Mutating a minibinder against the acetyltransferase YdaF

The starting design is a 77-residue minibinder that lays its first helix across the ribosomal N-acetyltransferase YdaF from Peptoniphilus. All structures and binding effects here are computed, not measured.

Target: MEKLYCQRLILRLPIPDDAYDLYEYGKDDQVTKFLTWDSYKGVKDAEEILKIFSVQDEKVPRFAIYHKEDKKVIGIIEGRIRQTNSKDRCAELGYVLNKNYWSKGYMTEACKEFIKYLFEKKNIHRIEAMADVRNIASQKVMEKCLMTYEGTLRELFFRKGQYVSFKIYSILQA

Starting design: GPDDDSPEGRVKRWYFQYNSMMITLDFVWGVRDALRRARNSPDPGSPETQAEAAREIQAAAARFEREMSEAIEELNQ

Computed backbone of the complex, before any changes:
């Protein structure tokens, strides 16, 4: 099984035993505010999603973000790969982090290593990420990962009772 | 199904929302990329350039139809 080693983190395949760690952050509406899913009602929601996450999917490389010192999973990072022809191979980043670990550089640390992995191991030319225009923290992570702002898609989706606008960022393999 | 408020039902709906959004964006970007390549070719108006763009768009549409059908079927299991 692949593992990515960061300074303070290990990125590894999610496992069923991660359920309580996922539930800890997944039950929090502040954590899920900008995500497509609603906060978990109980640990069984986390157990159910881990049935999907714990199976390797070549189209969606996905890692649990394991905190070395605290010995717990603090988030998930993934890249959905699309390939529209032999030369257009791209990935869309998605991630979530436990609120208690925000603003400490953990997501930037995980993203930098995961971006490197996608370029080096998954033959990706272009990596994209979208952030809700209100999600300043995610935008800063993308900027710290040296992603280029490409524009704003106004009112792209209706989610959680409102129209949502997204900023699009990208990074290319040099 | 859409009425299922169990963990399995909620996760299926959440995953479908995410997956269908990504499938749709992949199709839109695929079409835009095909049109951009045709516009930037040495002879954008040639029948050969236009035929290649049409083939790329048809392939993107076929992928969209297949992937969306699979996603809907998975949701309804």
């Amino acid at each position: 099984m692949e593992k990515l080693y960061c300074q303070r983190l290990i990125l590894r395949l999610p496992i069923p035993d991660d359920a309580y760690d996922l539930y800890e952050y997944g039950k929090d509406d502040q954590v899920t505010k900008f995500l497509t899913w609603d906060s978990y009602k109980g640990v069984k929601d986390a157990e159910e999603i881990l049935k999907i996450f714990s199976v390797q999917d070549e189209k969606v490389p996905r890692f649990a973000i394991y905190h070395k010192e605290d010995k717990k999973v603090i988030g998930i990072i993934e890249g959905r790969i699309r390939q529209t022809n032999s030369k257009d191979r791209c990935a869309e980043l998605g991630y979530v982090l436990n609120k208690n670990y925000w603003s400490k550089g953990y997501m930037t640390e995980a993203c930098k290593e995961f971006i490197k992995y996608l370029f080096e191991k998954k033959n990706i030319h272009r990596i994209e990420a979208m952030a809700d225009v209100r999600n300043i923290a995610s935008q800063k992570v993308m900027e710290k990962c040296l992603m280029t702002y490409e524009g704003t898609l106004r009112e792209l989706f209706f989610r959680k009772g409102q129209y949502v606008s997204f900023k699009i960022y990208s990074i290319l393999q040099a | 199904g859409p009425d299922d408020d169990s963990p399995e039902g909620r996760v299926k709906r959440w995953y479908f929302q995410y997956n269908s959004m990504m499938i749709t964006l992949d199709f839109v970007w695929g079409v835009r990329d095909a049109l951009r390549r045709a516009r930037n070719s040495p002879d954008p108006g040639s029948p050969e350039t236009q035929a290649e763009a049409a083939r790329e768009i048809q392939a993107a549409a076929a992928r969209f139809e297949r992937e969306m059908s699979e996603a809907i079927e998975e949701l309804n299991q």

Residues belong to the binder unless marked as the target's. Early in helix 1, R10 forms a salt bridge with target D45, and W14 nestles against target W37 and Y40. Midway, M21 and L25 meet target F157. Farther along, D26 pairs with target R80 and R82, and R37 with target D88. This design is the first running best.

Q: Is the predicted effect of R10M with L25M on affinity enhancing, neutral or detrimental?

A: Detrimental. R10 gives up the charge suited to target D45, and the leucine against target M130 and F157 becomes a more flexible methionine. The mutant cannot be placed reliably, so the cause is uncertain.

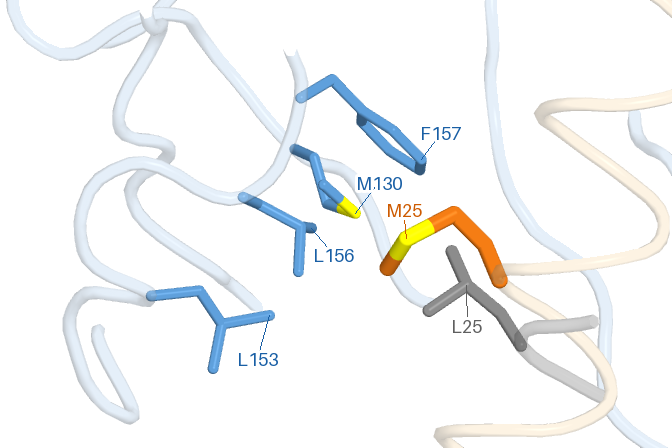
L25M near target M130 and F157, with the old side chain gray, the new one orange and target residues blue. Dashes in these pictures mark polar contacts in a single prediction; some don't hold up in repeat predictions, and the text doesn't count them.

Q: Would R10E with D26E strengthen the binder's grip?

A: No, the predicted grip is far weaker. No trustworthy pose emerges, but E10 plausibly repels target D45, and the longer E26 may fit target R80 and R82 less well.

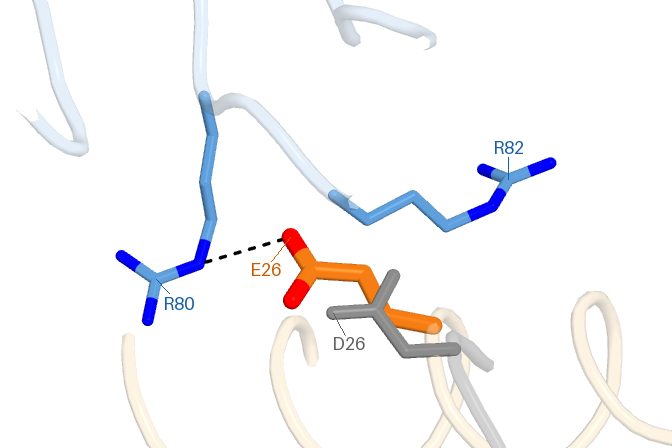
D26E beside target R80 and R82.

Q: Do M21E, L25K and R63N leave binding intact?

A: Yes, and they improve predicted binding, making this mutant the running best. E21 and K25 still lie against target F157, while adding salt bridges to target R159 and E92, respectively. Long charged side chains probably suit this patch because their stems cover nonpolar surface and their tips reach neighboring charges. On helix 2, position 63 lets go of target T84.

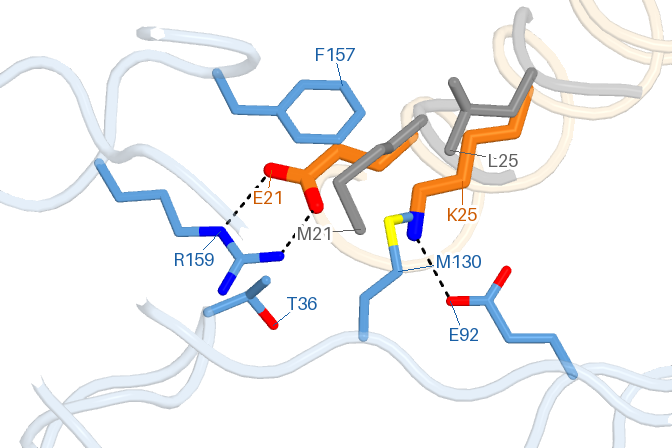
L25K and M21E among target E92, M130, F157 and R159.

Q: How should the effect of E8S with D33Q on affinity be classified?

A: Enhancing, by prediction, and both mutations join the running best. Late in helix 1, D33 sits near the likewise negative target D88, so neutral Q33 probably relieves repulsion. At the helix's other end, position 8 only grazes target E48 before and after.

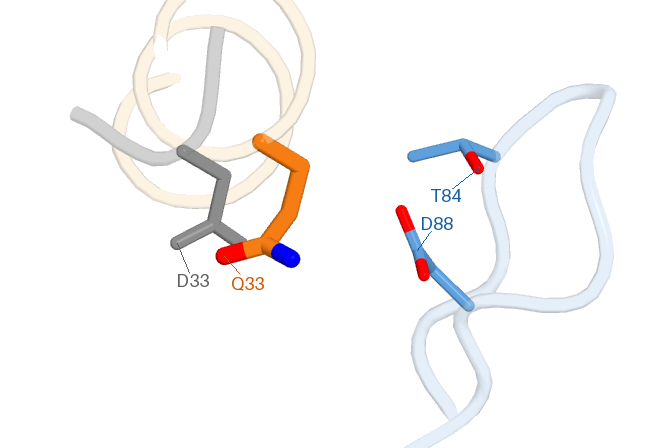
D33Q near target T84 and D88.

Q: Would Q17R, E21Q and W29R tighten the hold on the target?

A: No, the modelled hold weakens. R17 stays by target T36 and gains a salt bridge to target D38, but Q21 reduces the bridge with target R159 to a hydrogen bond. R29 puts a positive charge where an aromatic ring lay against target R82. These costs may outweigh the gain.

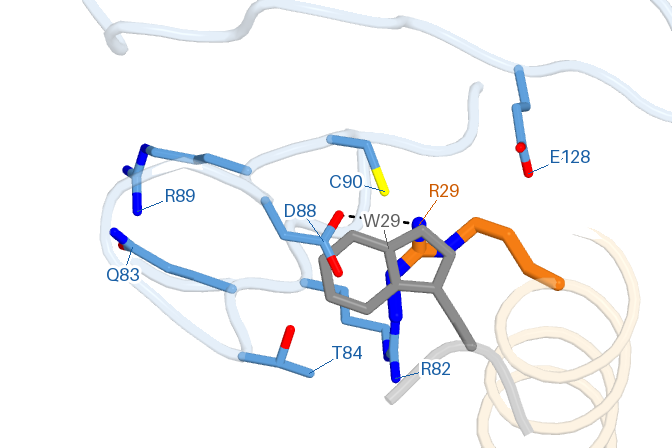
W29R among target R82, C90 and E128.

Q: Does binding hold up under R10T with I23T?

A: No, predicted binding is severely impaired. Short, neutral T10 only brushes target D45, and the nearby bridge from D5 to target K41 disappears too. Position 23 loses just a glancing contact with target R80, so R10T is the likelier cause.

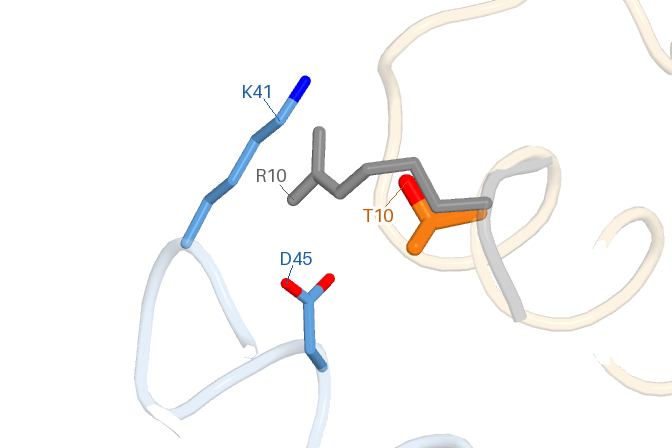
R10T beside target K41 and D45.

Q: Are S8N, Y18Q and N19Y together enhancing, neutral or detrimental?

A: Strongly detrimental to computed affinity. Q18 retains a hydrogen bond to target E78 but lacks the ring that rested against target T36 and E78, which may be the main loss. Y19 finds no lasting partner where N19 skimmed target R80. A new hydrogen bond from N8 to target E48 does not compensate.

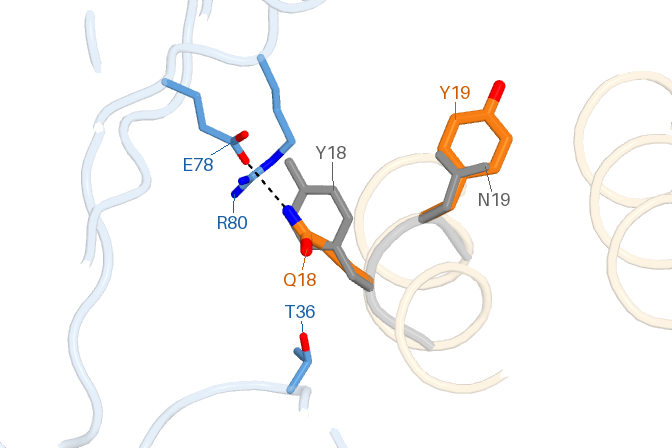
Y18Q and N19Y near target T36, E78 and R80.

Q: Would W29Y with E74F strengthen the grip?

A: Yes, predicted binding strengthens, and this becomes the running best. On helix 2, F74 reaches target I52, a nonpolar contact that glutamate did not make. Y29 remains against target R82, D88 and C90 but leaves target Q83 and T84. Its smaller ring may make room for D26 and N63, which now hydrogen-bond to the backbone of target Q83. Either mutation could supply the gain.

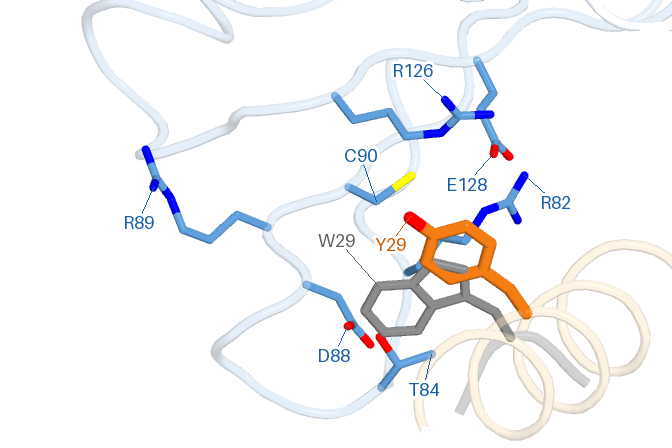
W29Y among target R82, D88 and C90.

Q: Do R37K and E56D leave binding intact?

A: No, they impair modelled binding. Both preserve charge, yet K37 loses target N85 and D88, and D56 on helix 2 loses the hydrogen bond to target N85. Reach and shape seem to matter here as well as charge.

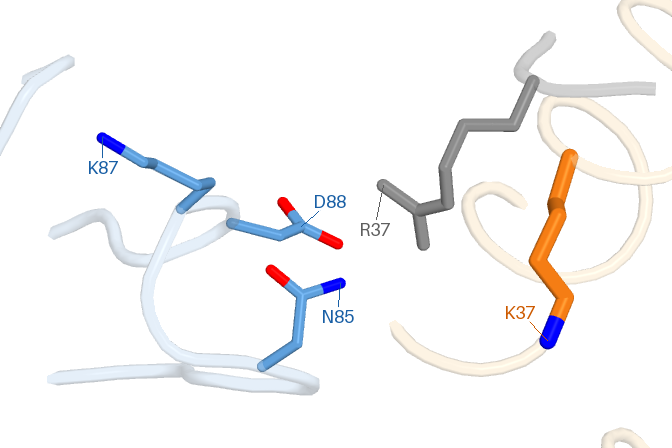
R37K near target N85, K87 and D88.

Q: What is the effect of R10Q with F74V on affinity?

A: It is predicted to be strongly detrimental. Q10 offers target D45 a hydrogen bond in place of a salt bridge, and V74 appears too short to reach target I52. Each helix loses something, so the blame may be shared.

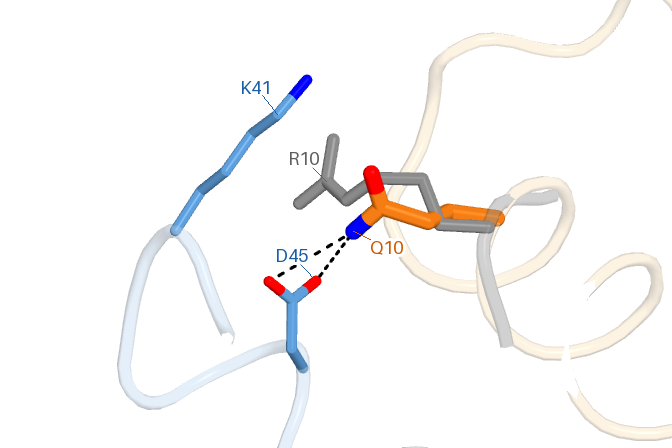
R10Q beside target K41 and D45.

Q: Would Y29R with E67D make the binder hold more firmly?

A: No, the expected hold is much weaker. R29 bridges to target E128 but gives up the ring's contacts and approaches the positive target R82 and R126. On helix 2, the shorter D67 loses the salt bridges to target K59 and R80, again suggesting that length matters.

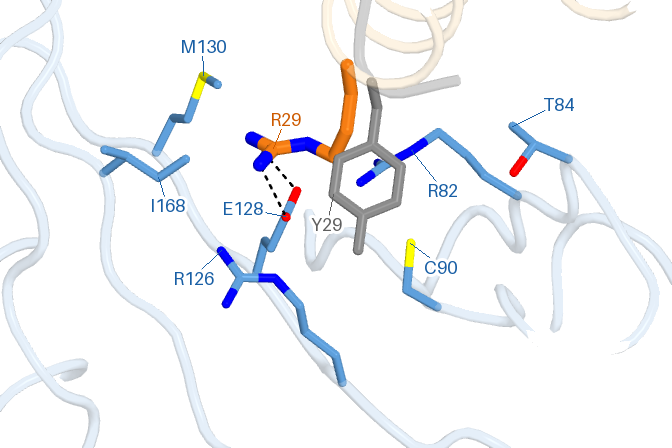
Y29R among target R82, R126 and E128.

Q: Is binding preserved with Q33D and N63R?

A: No, computed binding falls sharply. Both mutations restore starting residues. D33 loses glutamine's contact with target D88, perhaps through repulsion, and neither R63 nor D26 now hydrogen-bonds to the backbone of target Q83.

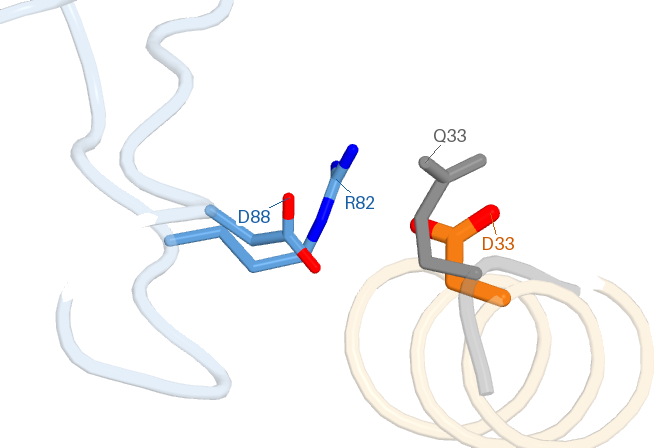
Q33D near target R82 and D88.

Q: Is R10W with Y29R enhancing, neutral or detrimental?

A: Strongly detrimental, by prediction. W10 settles against target W37, Y40 and I49, but the salt bridges to target D45 and, through D5, target K41 vanish. R29 again pairs with target E128 while losing target D88. The new contacts apparently cannot replace the old.

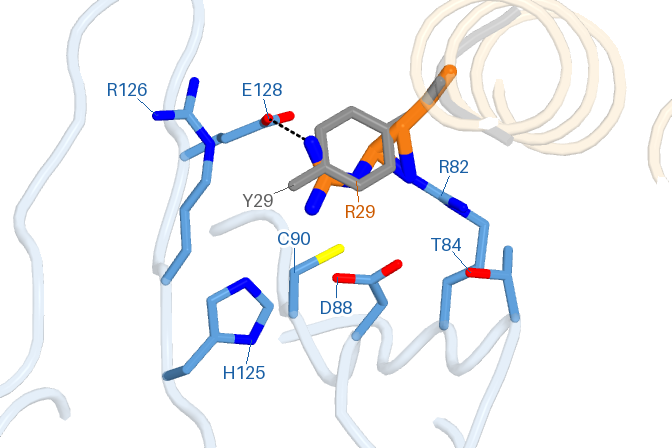
Y29R beside target R82, D88, C90 and E128.

Q: Would R10A, Y15I and R66Y strengthen the grip?

A: No, the modelled grip weakens greatly. A10 loses target K41 and D45, and the D5 bridge breaks again, probably the main cost. I15 keeps target I52 and adds target I49, while position 66 on helix 2 has no lasting contact in either form.

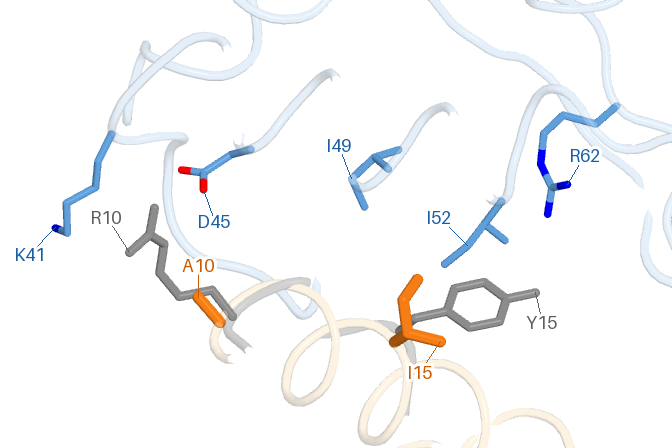
Y15I and R10A near target K41, D45, I49 and I52.

Q: Do W14R and E21F leave binding intact?

A: No, they badly impair predicted binding. R14 gains a bridge to target D45 and hydrogen bonds to the backbone of target D38 and S39, but it loses target I49 and probably fills this aromatic niche less well than tryptophan. F21 stays against target F157 but cannot form a salt bridge with target R159.

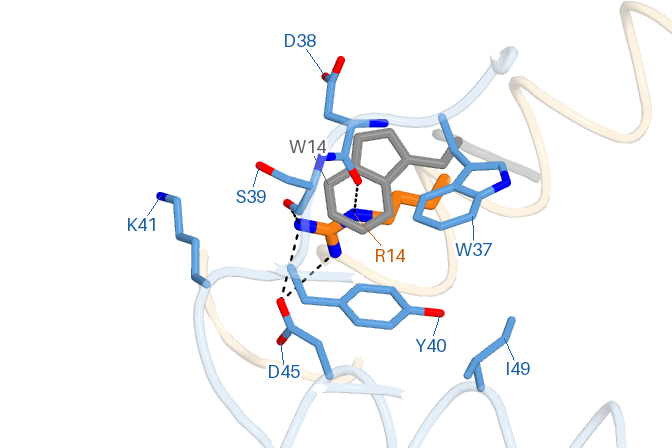
W14R among target W37, D38, Y40, D45 and I49.

Q: How should E21M with K25V be classified?

A: Detrimental to predicted affinity. Both nonpolar side chains still touch target F157, but the bridges to target R159 and E92 are gone and the binder shifts. Those charge pairs may help hold the helix in register.

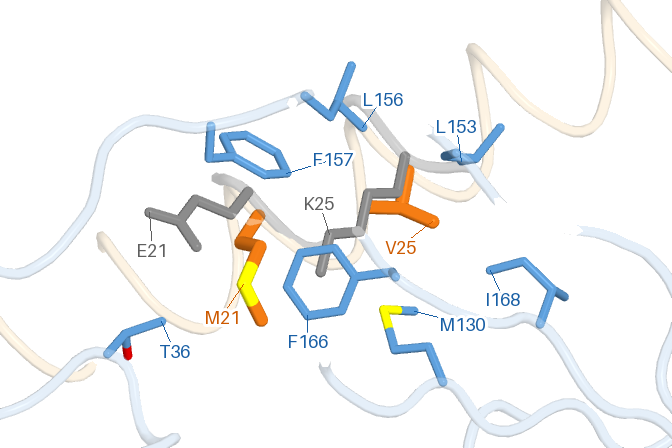
K25V and E21M near target M130, L156, F157 and F166, with the old binder laid onto the new pose.

The overall best design carries E8S, M21E, L25K, W29Y, D33Q, R63N and E74F. It is predicted to bind far better than the start, with a confidently modelled interface.

Final design: GPDDDSPSGRVKRWYFQYNSEMITKDFVYGVRQALRRARNSPDPGSPETQAEAAREIQAAAANFEREMSEAIEFLNQ

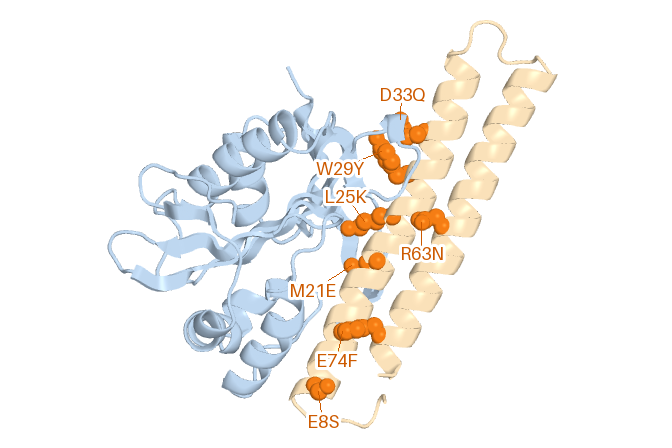
The final complex, with the target pale blue, the binder pale orange and side chains that differ from the start as orange spheres.

Early in helix 1, the predictions favor arginine at 10 facing target D45, with D5 pairing with target K41, and aromatic rings at 14 and 18. Midway, they favor long charged side chains, E21 for target R159 and K25 for target E92, with D26 between target R80 and R82. Near target D88, they favor tyrosine at 29, neutral glutamine at 33 and arginine at 37. On helix 2, they favor glutamates at 56 and 67, asparagine at 63 for the backbone of target Q83, and a large nonpolar ring at 74 for target I52.

The predictions argue against replacing R10, placing arginine at 29 or aspartate at 33, making 21 and 25 nonpolar, or shortening the side chains that reach across from helix 2. Because every mutant combines mutations, each of these preferences remains an inference.